# Sequence changes in a minibinder against a Streptomyces GntR family regulator

The target was a GntR family transcriptional regulator from Streptomyces.

Target sequence: MASNQIDDNGVILRDARTRYTTGQREENGAHGAFDAELRRSGRSPRTEVTVSRAAAPADVAELLGVEGDVVVRARQMFDGDRVIQIATTYIPVDIAEAAGIEQVDTGVGGIISRMKEAGYDQGDTAVEDIELRTATSEESAILGLSNGAEVVTINHIGATADGRVVEVTQHVLGKGWKLRYAAPLA

Starting binder: DEKKAMLIIDLSYDPDDNRLKLKLSVEGEGGEPDENESAFLSAADIRAIRISSDGSVSIDPNMSREQFRRYAEQYGFPDAAIRVLEKALDSQ

Predicted complex (target, then binder):
């Protein structure tokens, strides 16, 4: 059986070893890793996207090396009718313009594919910072969590081989996720 | 070691008790597998993990080596996980 089966507890596997490869992001016409992961798990993915220009949070702006506005892609990500993830992506304006991703529909493979086509290839892996923190009131309302609930957050830092950070995505995970990472033992 | 063994890090969130559960295991790439080493722990004190594209991993990058040693003993981390995570602490 492929890794796209729902596990014993109906939990969705987010496997960072493979999810950023082109094959996984574009599997069966998927529009990025989330779409592919949920389809593989037998679920009904849907994403609502708002695109704008705004200043990034200070830490994100520093990572990106920008001082002005960036393109912001704010997403609520659904399994059926439930929001199971919030994701906010910050992209330098020049990169977003070159990749044509200042629009809601970014096609098969999502923004990573469009950025790769435009010469901004962040490769198959990235730096991810995983943290546990209290959800904000807004996050709790969107994700259907109790006040004071904790959430797992993931800061995905996408960089080209020469070290330029080309996007930062801040994920806030609702219920039902298993995260898998791997490191070589050598 | 010329065999490519992997430390597998699985995180799951348990909304009923509002904490992360961390499972560490060792997976061989091919040939005769090593003993499966795994530890399952519930670690309310682990608040951050960093994974880098070169495969380096740290569990709570602000953790001192002494704190890490206590954690590893308390939760029975596999020897392979200890090696990887101590290297990450050394490079901070």
């Amino acid at each position: 059986m492929a890794s796209n089966q729902i596990d014993d507890n109906g939990v969705i596997l987010r496997d960072a070893r493979t999810r950023y490869t082109t094959g996984q992001r574009e599997e069966n016409g998927a529009h990025g890793a989330f779409d592919a992961e949920l389809r593989r798990s037998g679920r009904s993915p849907r994403t609502e996207v708002t695109v704008s220009r705004a200043a990034a949070p200070a830490d994100v702006a520093e990572l990106l090396g920008v001082e002005g506005d960036v393109v912001v892609r704010a997403r609520q990500m659904f399994d059926g009718d439930r929001v199971i993830q919030i994701a906010t992506t910050y992209i330098p304006v020049d990169i977003a313009e070159a990749a044509g991703i200042e629009q809601v529909d970014t096609g098969v493979g999502g923004i990573i594919s469009r950025m790769k086509e435009a010469g901004y290839d962040q490769g198959d892996t990235a730096v991810e910072d995983i943290e546990l923190r209290t959800a904000t009131s807004e996050e709790s309302a969107i994700l259907g969590l109790s006040n004071g609930a904790e959430v797992v957050t993931i800061n995905h830092i996408g960089a080209t081989a020469d070290g330029r950070v080309v996007e930062v995505t801040q994920h806030v995970l609702g219920k039902g996720w298993k995260l898998r990472y791997a490191a070589p033992l050598a | 070691d010329e065999k490519k063994a992997m430390l597998i890090i699985d995180l799951s969130y348990d909304p009923d008790d509002n904490r992360l559960k961390l499972k560490l295991s060792v997976e061989g790439e091919g040939g005769e597998p090593d003993e499966n080493e795994s530890a399952f722990l519930s670690a309310a004190d682990i608040r951050a993990i960093r994974i880098s594209s070169d495969g380096s991993v740290s569990i709570d990058p602000n953790m001192s080596r002494e704190q890490f040693r206590r954690y590893a003993e308390q939760y029975g981390f596999p020897d392979a996980a200890i090696r990887v995570l101590e290297k990450a602490l050394d490079s901070q």

All structures and outcomes here were computed, and none was measured experimentally.

## 1. A5Q + E27R

The A5Q + E27R mutant was predicted to bind about as well as the starting binder, which remained the parent sequence. In a binder loop, Gln5 kept alanine's backbone hydrogen bond to target Leu185 and added packing against it. On strand 2, the charge reversal removed the salt bridge from Glu27 to target Arg17. The gain and loss may have cancelled, or both may have been minor.

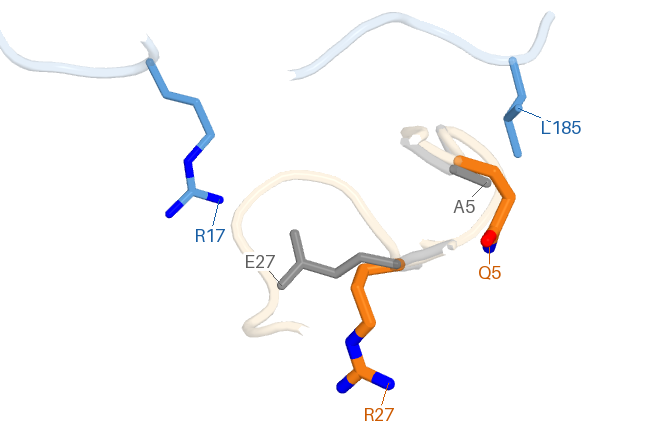
A5Q + E27R with target Arg17 and Leu185, showing old side chains in gray, new ones in orange and target residues in blue. Here and below, any dashes link polar atoms that lie close in one sampled model; some don't hold up in repeat predictions, and the text doesn't count them.

## 2. L7K + K87Q

Given L7K + K87Q, predicted binding dropped sharply, and the complex could not be modelled reliably. Leu7, on binder strand 1, had shared a backbone hydrogen bond with target Ala183, whereas Lys87 on helix 2 had no lasting target contact. A charge replacing a hydrophobic residue in the pairing strand seemed the likelier cause, though neither change was tried alone.

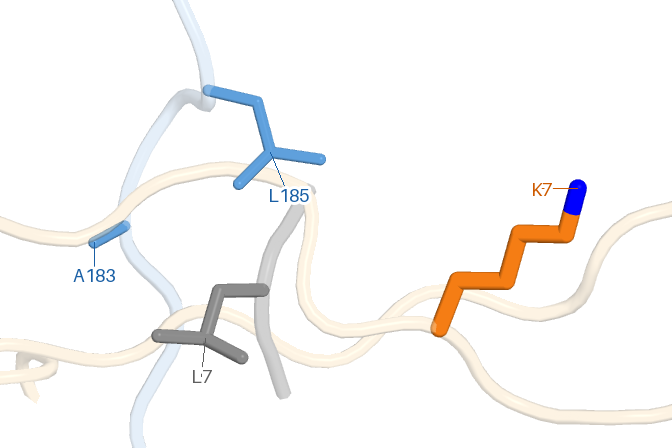
L7K laid onto the parent sequence's pose, beside target Ala183 and Leu185.

## 3. Y13I + F40T

After Y13I + F40T, the computed affinity was higher, and this mutant became the parent sequence. On binder strand 1, Tyr13 had rested against target Glu150 and Val152 and hydrogen bonded to the Glu150 backbone. Ile13 instead nestled among target Val152, Leu173, Lys175 and Trp177, making backbone hydrogen bonds with Gly176 and Trp177. Nearby, binder Leu11 reached target Val152, Pro15 met target Val11, and Asp16 gained a backbone hydrogen bond to target Lys175.

A smaller, beta-branched residue suits a strand and plausibly let the pairing extend. Position 40, on strand 4, stayed off the interface, but an indirect contribution remained possible.

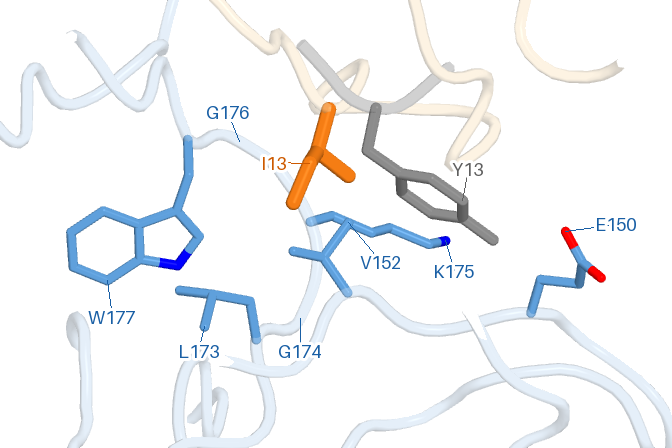
Y13I with target Glu150, Val152 and Leu173 through Trp177.

## 4. N18L + I46N + R47Q

In the N18L + I46N + R47Q mutant, predicted recognition of the target was far poorer than in the parent sequence, with no dependable binding mode. Asn18, on binder strand 2, had touched target Lys175 and hydrogen bonded to the Glu150 backbone, a bond that a leucine side chain cannot make. Binder loop residues Ile46 and Arg47 had only grazed the target around Leu132. Losing the hydrogen bond, a hydrophobic side chain or a charge could each have contributed.

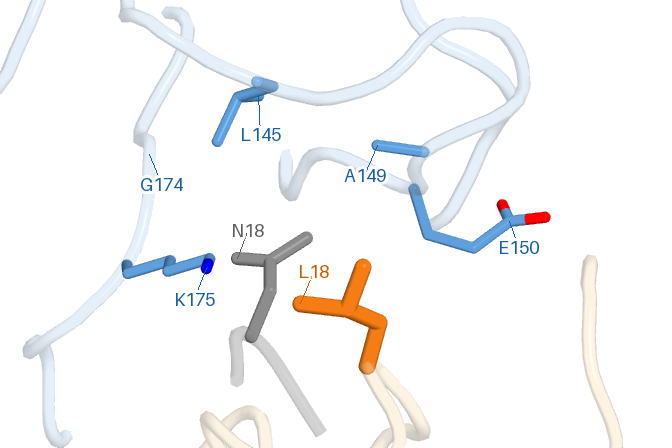
N18L near target Leu145, Glu150 and Lys175.

## 5. N18G + V84A

With N18G + V84A, the binder was expected to hold the target much as before, so neither change was kept. Gly18 gave up the hydrogen bond to target Glu150, suggesting that this bond was dispensable. On helix 2, Ala84 still met target Leu185, although binder Ala80 no longer did. Binder Gly31 picked up a backbone hydrogen bond to target Arg17.

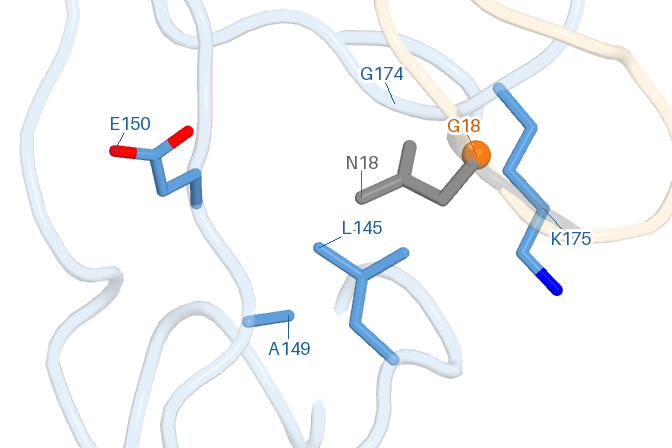
N18G near target Leu145, Glu150 and Lys175.

## 6. L20M + G31E

The outcome of L20M + G31E was a loss in modelled engagement of the target. Leu20, on binder strand 2, had spanned target Leu132 and Val152, while the more flexible methionine reached only Leu132. On strand 3, Glu31 lost glycine's faint contact with target Arg17. Binder Ile13 also let go of target Leu173 and Gly176, so the disturbance apparently spread beyond the changed positions.

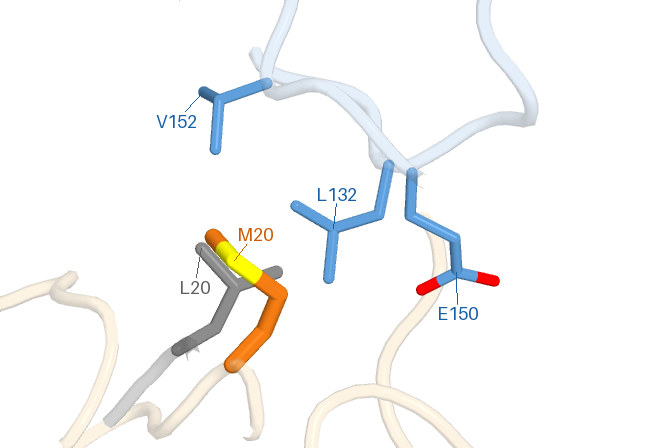
L20M with target Leu132, Glu150 and Val152.

## 7. K21S + G55Y

For K21S + G55Y, the predicted interface was weaker. Position 21, on binder strand 2, had no persistent target contact either way. On strand 6, Tyr55 leaned against target Ala183, which glycine had only brushed. However, Ile49 and Ile51 on strand 5 lost their backbone hydrogen bonds to target Ile130 and Glu128. Making room for the ring may have pried that strand away.

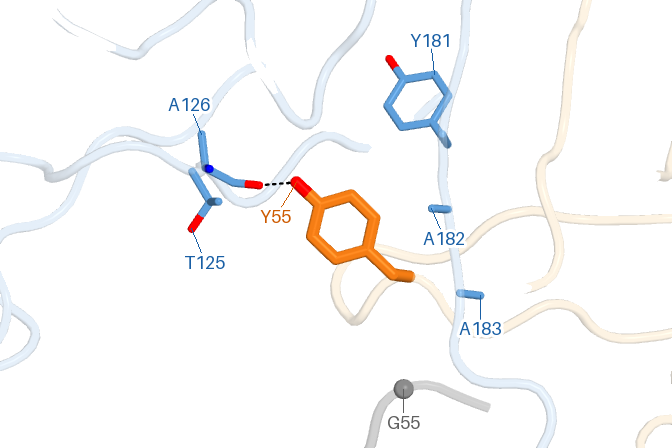
G55Y with the old binder laid onto the new pose, near target Thr125, Ala126 and Tyr181 through Ala183.

## 8. L7Y + L11F + I51V

Computed binding fell with L7Y + L11F + I51V. Each position kept its backbone pairing, and Val51 still touched target Tyr181. Tyr7 added contact with target Leu185, while Phe11 exchanged target Val152 for Ile130 and Tyr181. Their neighbours fared less well: binder Ile9 lost its packing with target Tyr181, and Ile13 with target Leu173 and Lys175. The aromatic rings were perhaps too bulky for strand 1 to seat evenly.

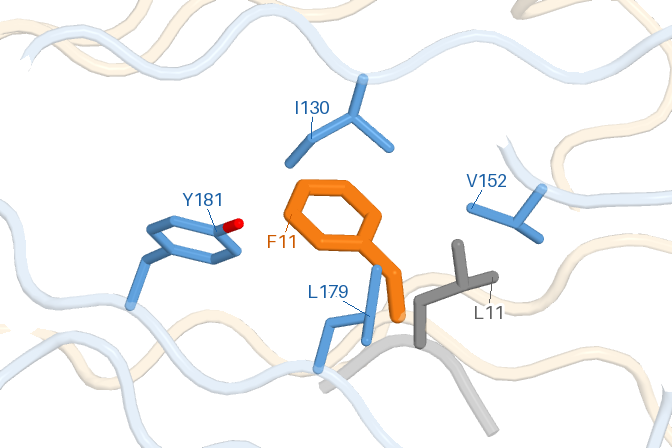
L11F among target Ile130, Val152, Leu179 and Tyr181.

## 9. M6S + D10F + E32Y

After M6S + D10F + E32Y, the predicted affinity was much lower, and the binder shifted on the target. Met6, on strand 1, had covered target Ala182, Ala183 and Pro184, which the short serine hardly reached. Phe10 still lay against target Lys178 and Arg180 but could not replace aspartate's salt bridge to Arg180. On strand 3, Tyr32 skimmed target Lys178, where Glu32 had skimmed Arg180. Both the lost packing and the removal of acids near this basic patch could have hurt.

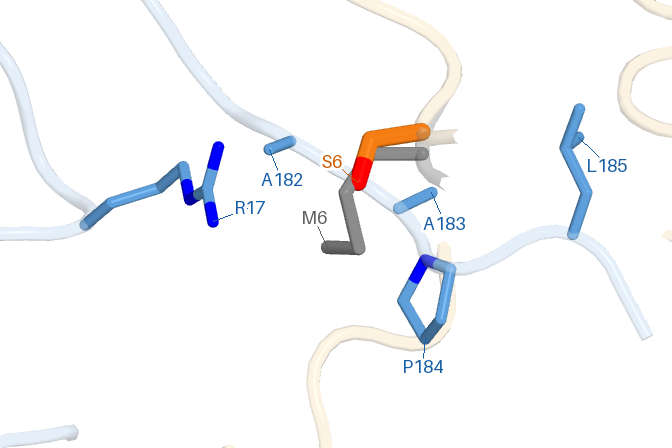
M6S with target Arg17 and Ala182 through Leu185.

## 10. D10S + G55V

In the D10S + G55V mutant, modelled recognition was far poorer than in the parent sequence, and no trustworthy complex emerged. Serine removed the charge that had paired binder Asp10 with target Arg180. Valine added bulk where binder Gly55 had sat close to target Ala182 through Pro184. Both positions had featured in earlier losses, but their separate effects remained unknown.

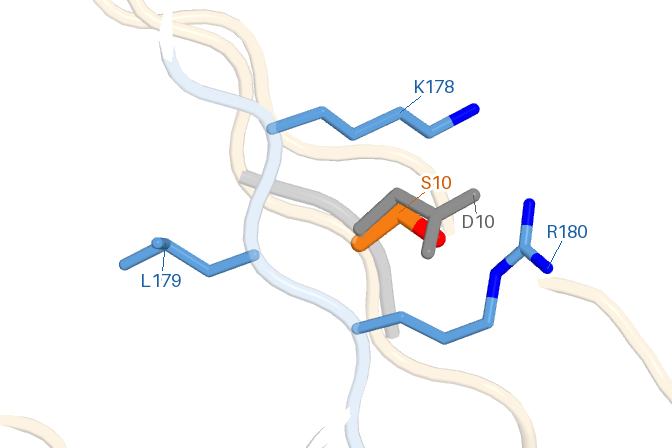
D10S beside target Lys178, Leu179 and Arg180.

## 11. I13V + R50Q

With I13V + R50Q, the binder was predicted to bind about as avidly as before, and the parent sequence stood. Val13 held none of isoleucine's target contacts steadily, and binder Pro15 and Asp16 lost theirs too. On strand 5, Gln50 gave up the salt bridge to target Asp129. The contacts did not explain this level result, which cautioned against crediting the earlier gain to isoleucine's particular packing.

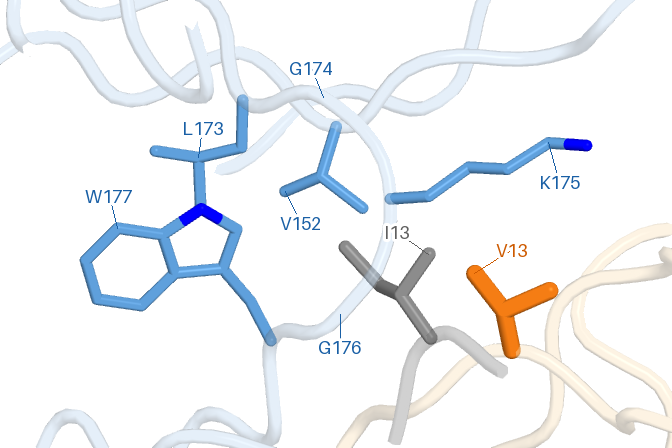
I13V with target Val152 and Leu173 through Trp177.

## 12. D16P + E35Y + S38D

D16P + E35Y + S38D brought a large loss in predicted engagement. In a binder loop, Pro16 lost aspartate's backbone hydrogen bond to target Lys175, and nearby Ile13 lost its bond to target Gly176. Proline restricts the backbone and has no amide hydrogen, so it may have distorted this end of the pairing. Binder positions 35 (loop) and 38 (strand 4) stayed clear of the target but could have affected the fold.

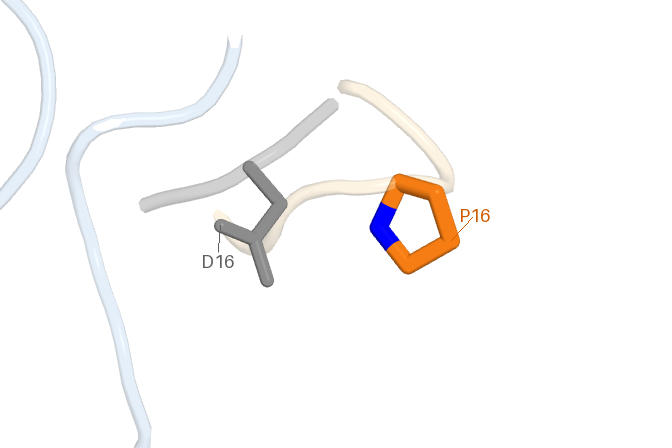
D16P with the old binder laid onto the new pose and no target residue close enough to draw.

## 13. P15K + A43S + R50K

For P15K + A43S + R50K, the modelled interface was about as strong as before, and the changes were not retained. In the binder's loops, Lys15 met target Asn9 instead of Val11, and Ser43 lost a marginal contact with target Leu132. Lys50 moved its salt bridge from target Asp129 to Glu131, while backbone pairing with target Ile130 passed from binder Ile49 to Ile51. These looked like roughly even trades.

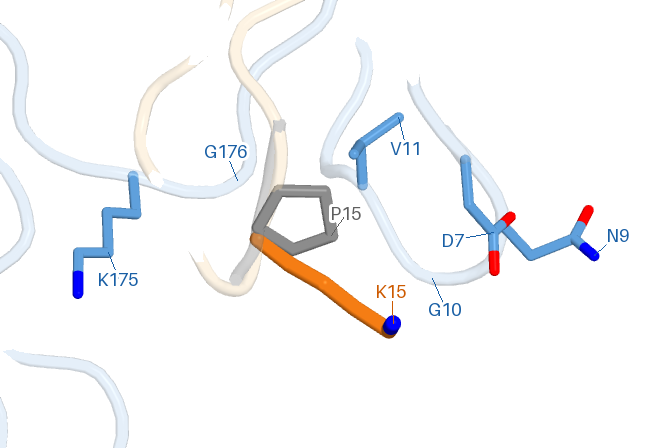
P15K near target Asn9, Val11 and Lys175.

## 14. S42P + A48T + Y71L

Given S42P + A48T + Y71L, predicted binding rose, making this the new parent sequence. On binder strand 5, Ala48 had scarcely reached target Ile130 and Glu131, whereas Thr48 packed against Glu131. Threonine favors strands and is polar enough to sit beside an acid, which could explain the gain. Positions 42 (strand 4) and 71 (helix 1) made no regular target contact before or after, but may have helped through the binder's own structure.

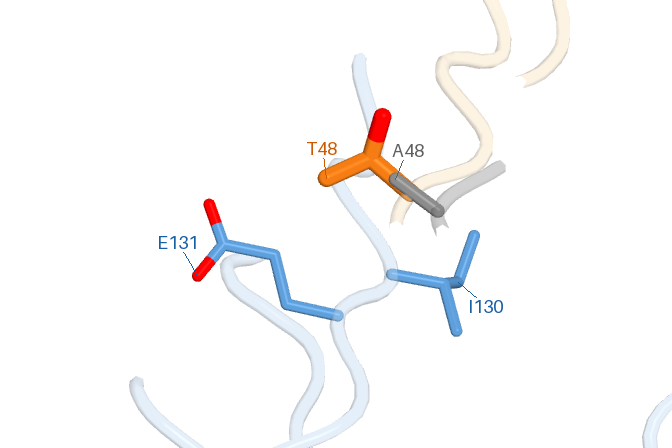
A48T beside target Ile130 and Glu131.

## 15. M6I + D10Q + R50N

After M6I + D10Q + R50N, the computed affinity was lower. Binder Ile6 kept target Ala182 but lost Ala183 and Pro184. Gln10 and Asn50 made hydrogen bonds in place of the salt bridges to target Arg180 and Asp129, respectively. Since a neutral residue at position 50 had been tolerated earlier, suspicion fell more on the strand 1 changes.

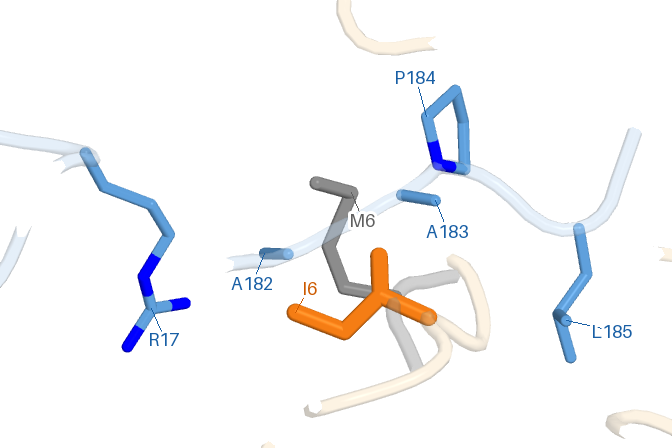
M6I with target Arg17 and Ala182 through Leu185.

## 16. L11I + N18G

In the L11I + N18G mutant, predicted recognition improved over the parent sequence, and both changes were carried forward. Binder Ile11 kept the packing and backbone hydrogen bond with target Leu179 but faced Ile130 instead of Val152. Gly18 again gave up the bond to target Glu150, and binder Ala43 settled against target Leu132.

N18G had been neutral alongside V84A, which pointed tentatively to Ile11. It may have reached target Ile130 without the crowding suspected for phenylalanine.

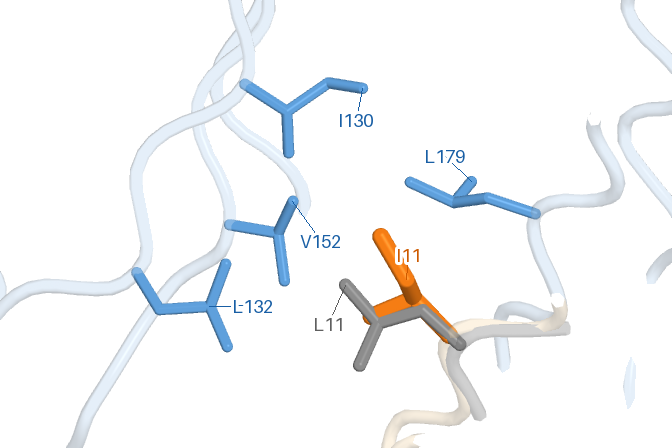
L11I among target Ile130, Leu132, Val152 and Leu179.

## 17. M6Q + S52A

With M6Q + S52A, the binder was expected to bind much as before, so the parent sequence was kept. Gln6 packed only against target Ala182, and on strand 5, Ala52 kept a slight contact with target Val127 while losing Ala126. Isoleucine at position 6 had shed the same contacts as glutamine, hinting that the loss in mutant 15 owed more to D10Q.

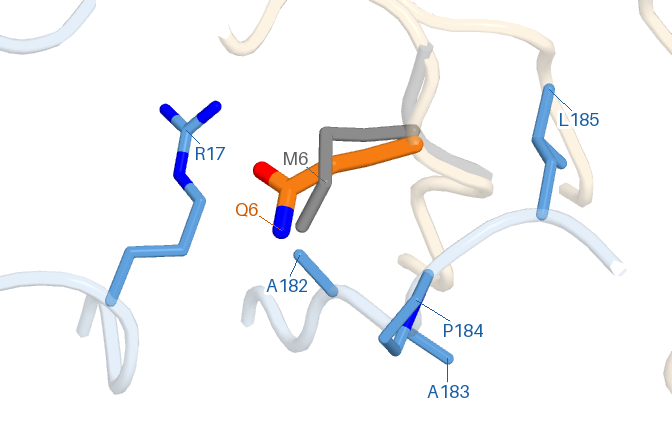
M6Q with target Arg17 and Ala182 through Leu185.

## The final design and what this target wants

The best design was mutant 16, which carried L11I + Y13I + N18G + F40T + S42P + A48T + Y71L. It was predicted to bind far better than the starting binder, with a confidently modelled interface.

Final binder: DEKKAMLIIDISIDPDDGRLKLKLSVEGEGGEPDENESATLPAADIRTIRISSDGSVSIDPNMSREQFRRLAEQYGFPDAAIRVLEKALDSQ

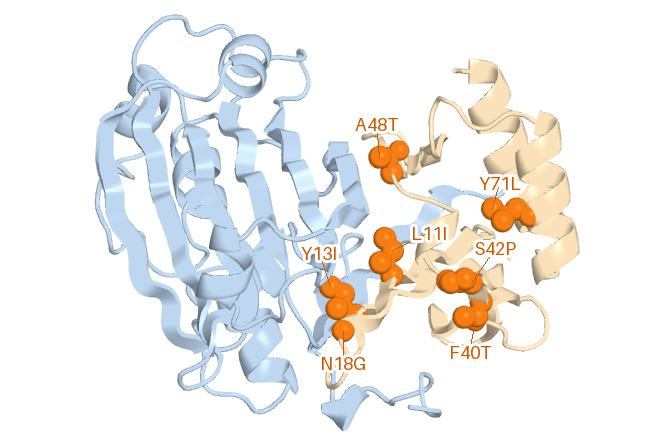
The whole final complex, with the target in pale blue, the binder in pale orange and side chains that differ from the start as orange spheres.

The predictions favored a binder that paired its backbone with two target strands. Binder residues 5 to 13 ran along target Leu185 to Gly176, and residues 47 to 51 along target Leu132 to Glu128. Aliphatic side chains suited positions 7, 11, 13 and 20, with Ile11 against target Ile130 and Leu179, and Leu20 across target Leu132 and Val152. Isoleucine or valine served at position 13, and threonine suited position 48.

Among the charges, the predictions best supported Asp10 opposite target Arg180: every mutant that replaced it fared worse, although each carried other changes. Position 50 accepted lysine or glutamine, position 18 glycine, and position 6 a long side chain such as methionine or glutamine.

The predictions disfavored mutants with lysine at position 7, aromatics at 7 and 11, proline at 16, bulk in place of Gly55, or the combinations L20M + G31E and N18L + I46N + R47Q. Because changes always came in groups, these preferences remained inferences. Across the mutants, a new side chain contact was generally a poor trade when the strand pairing around it loosened.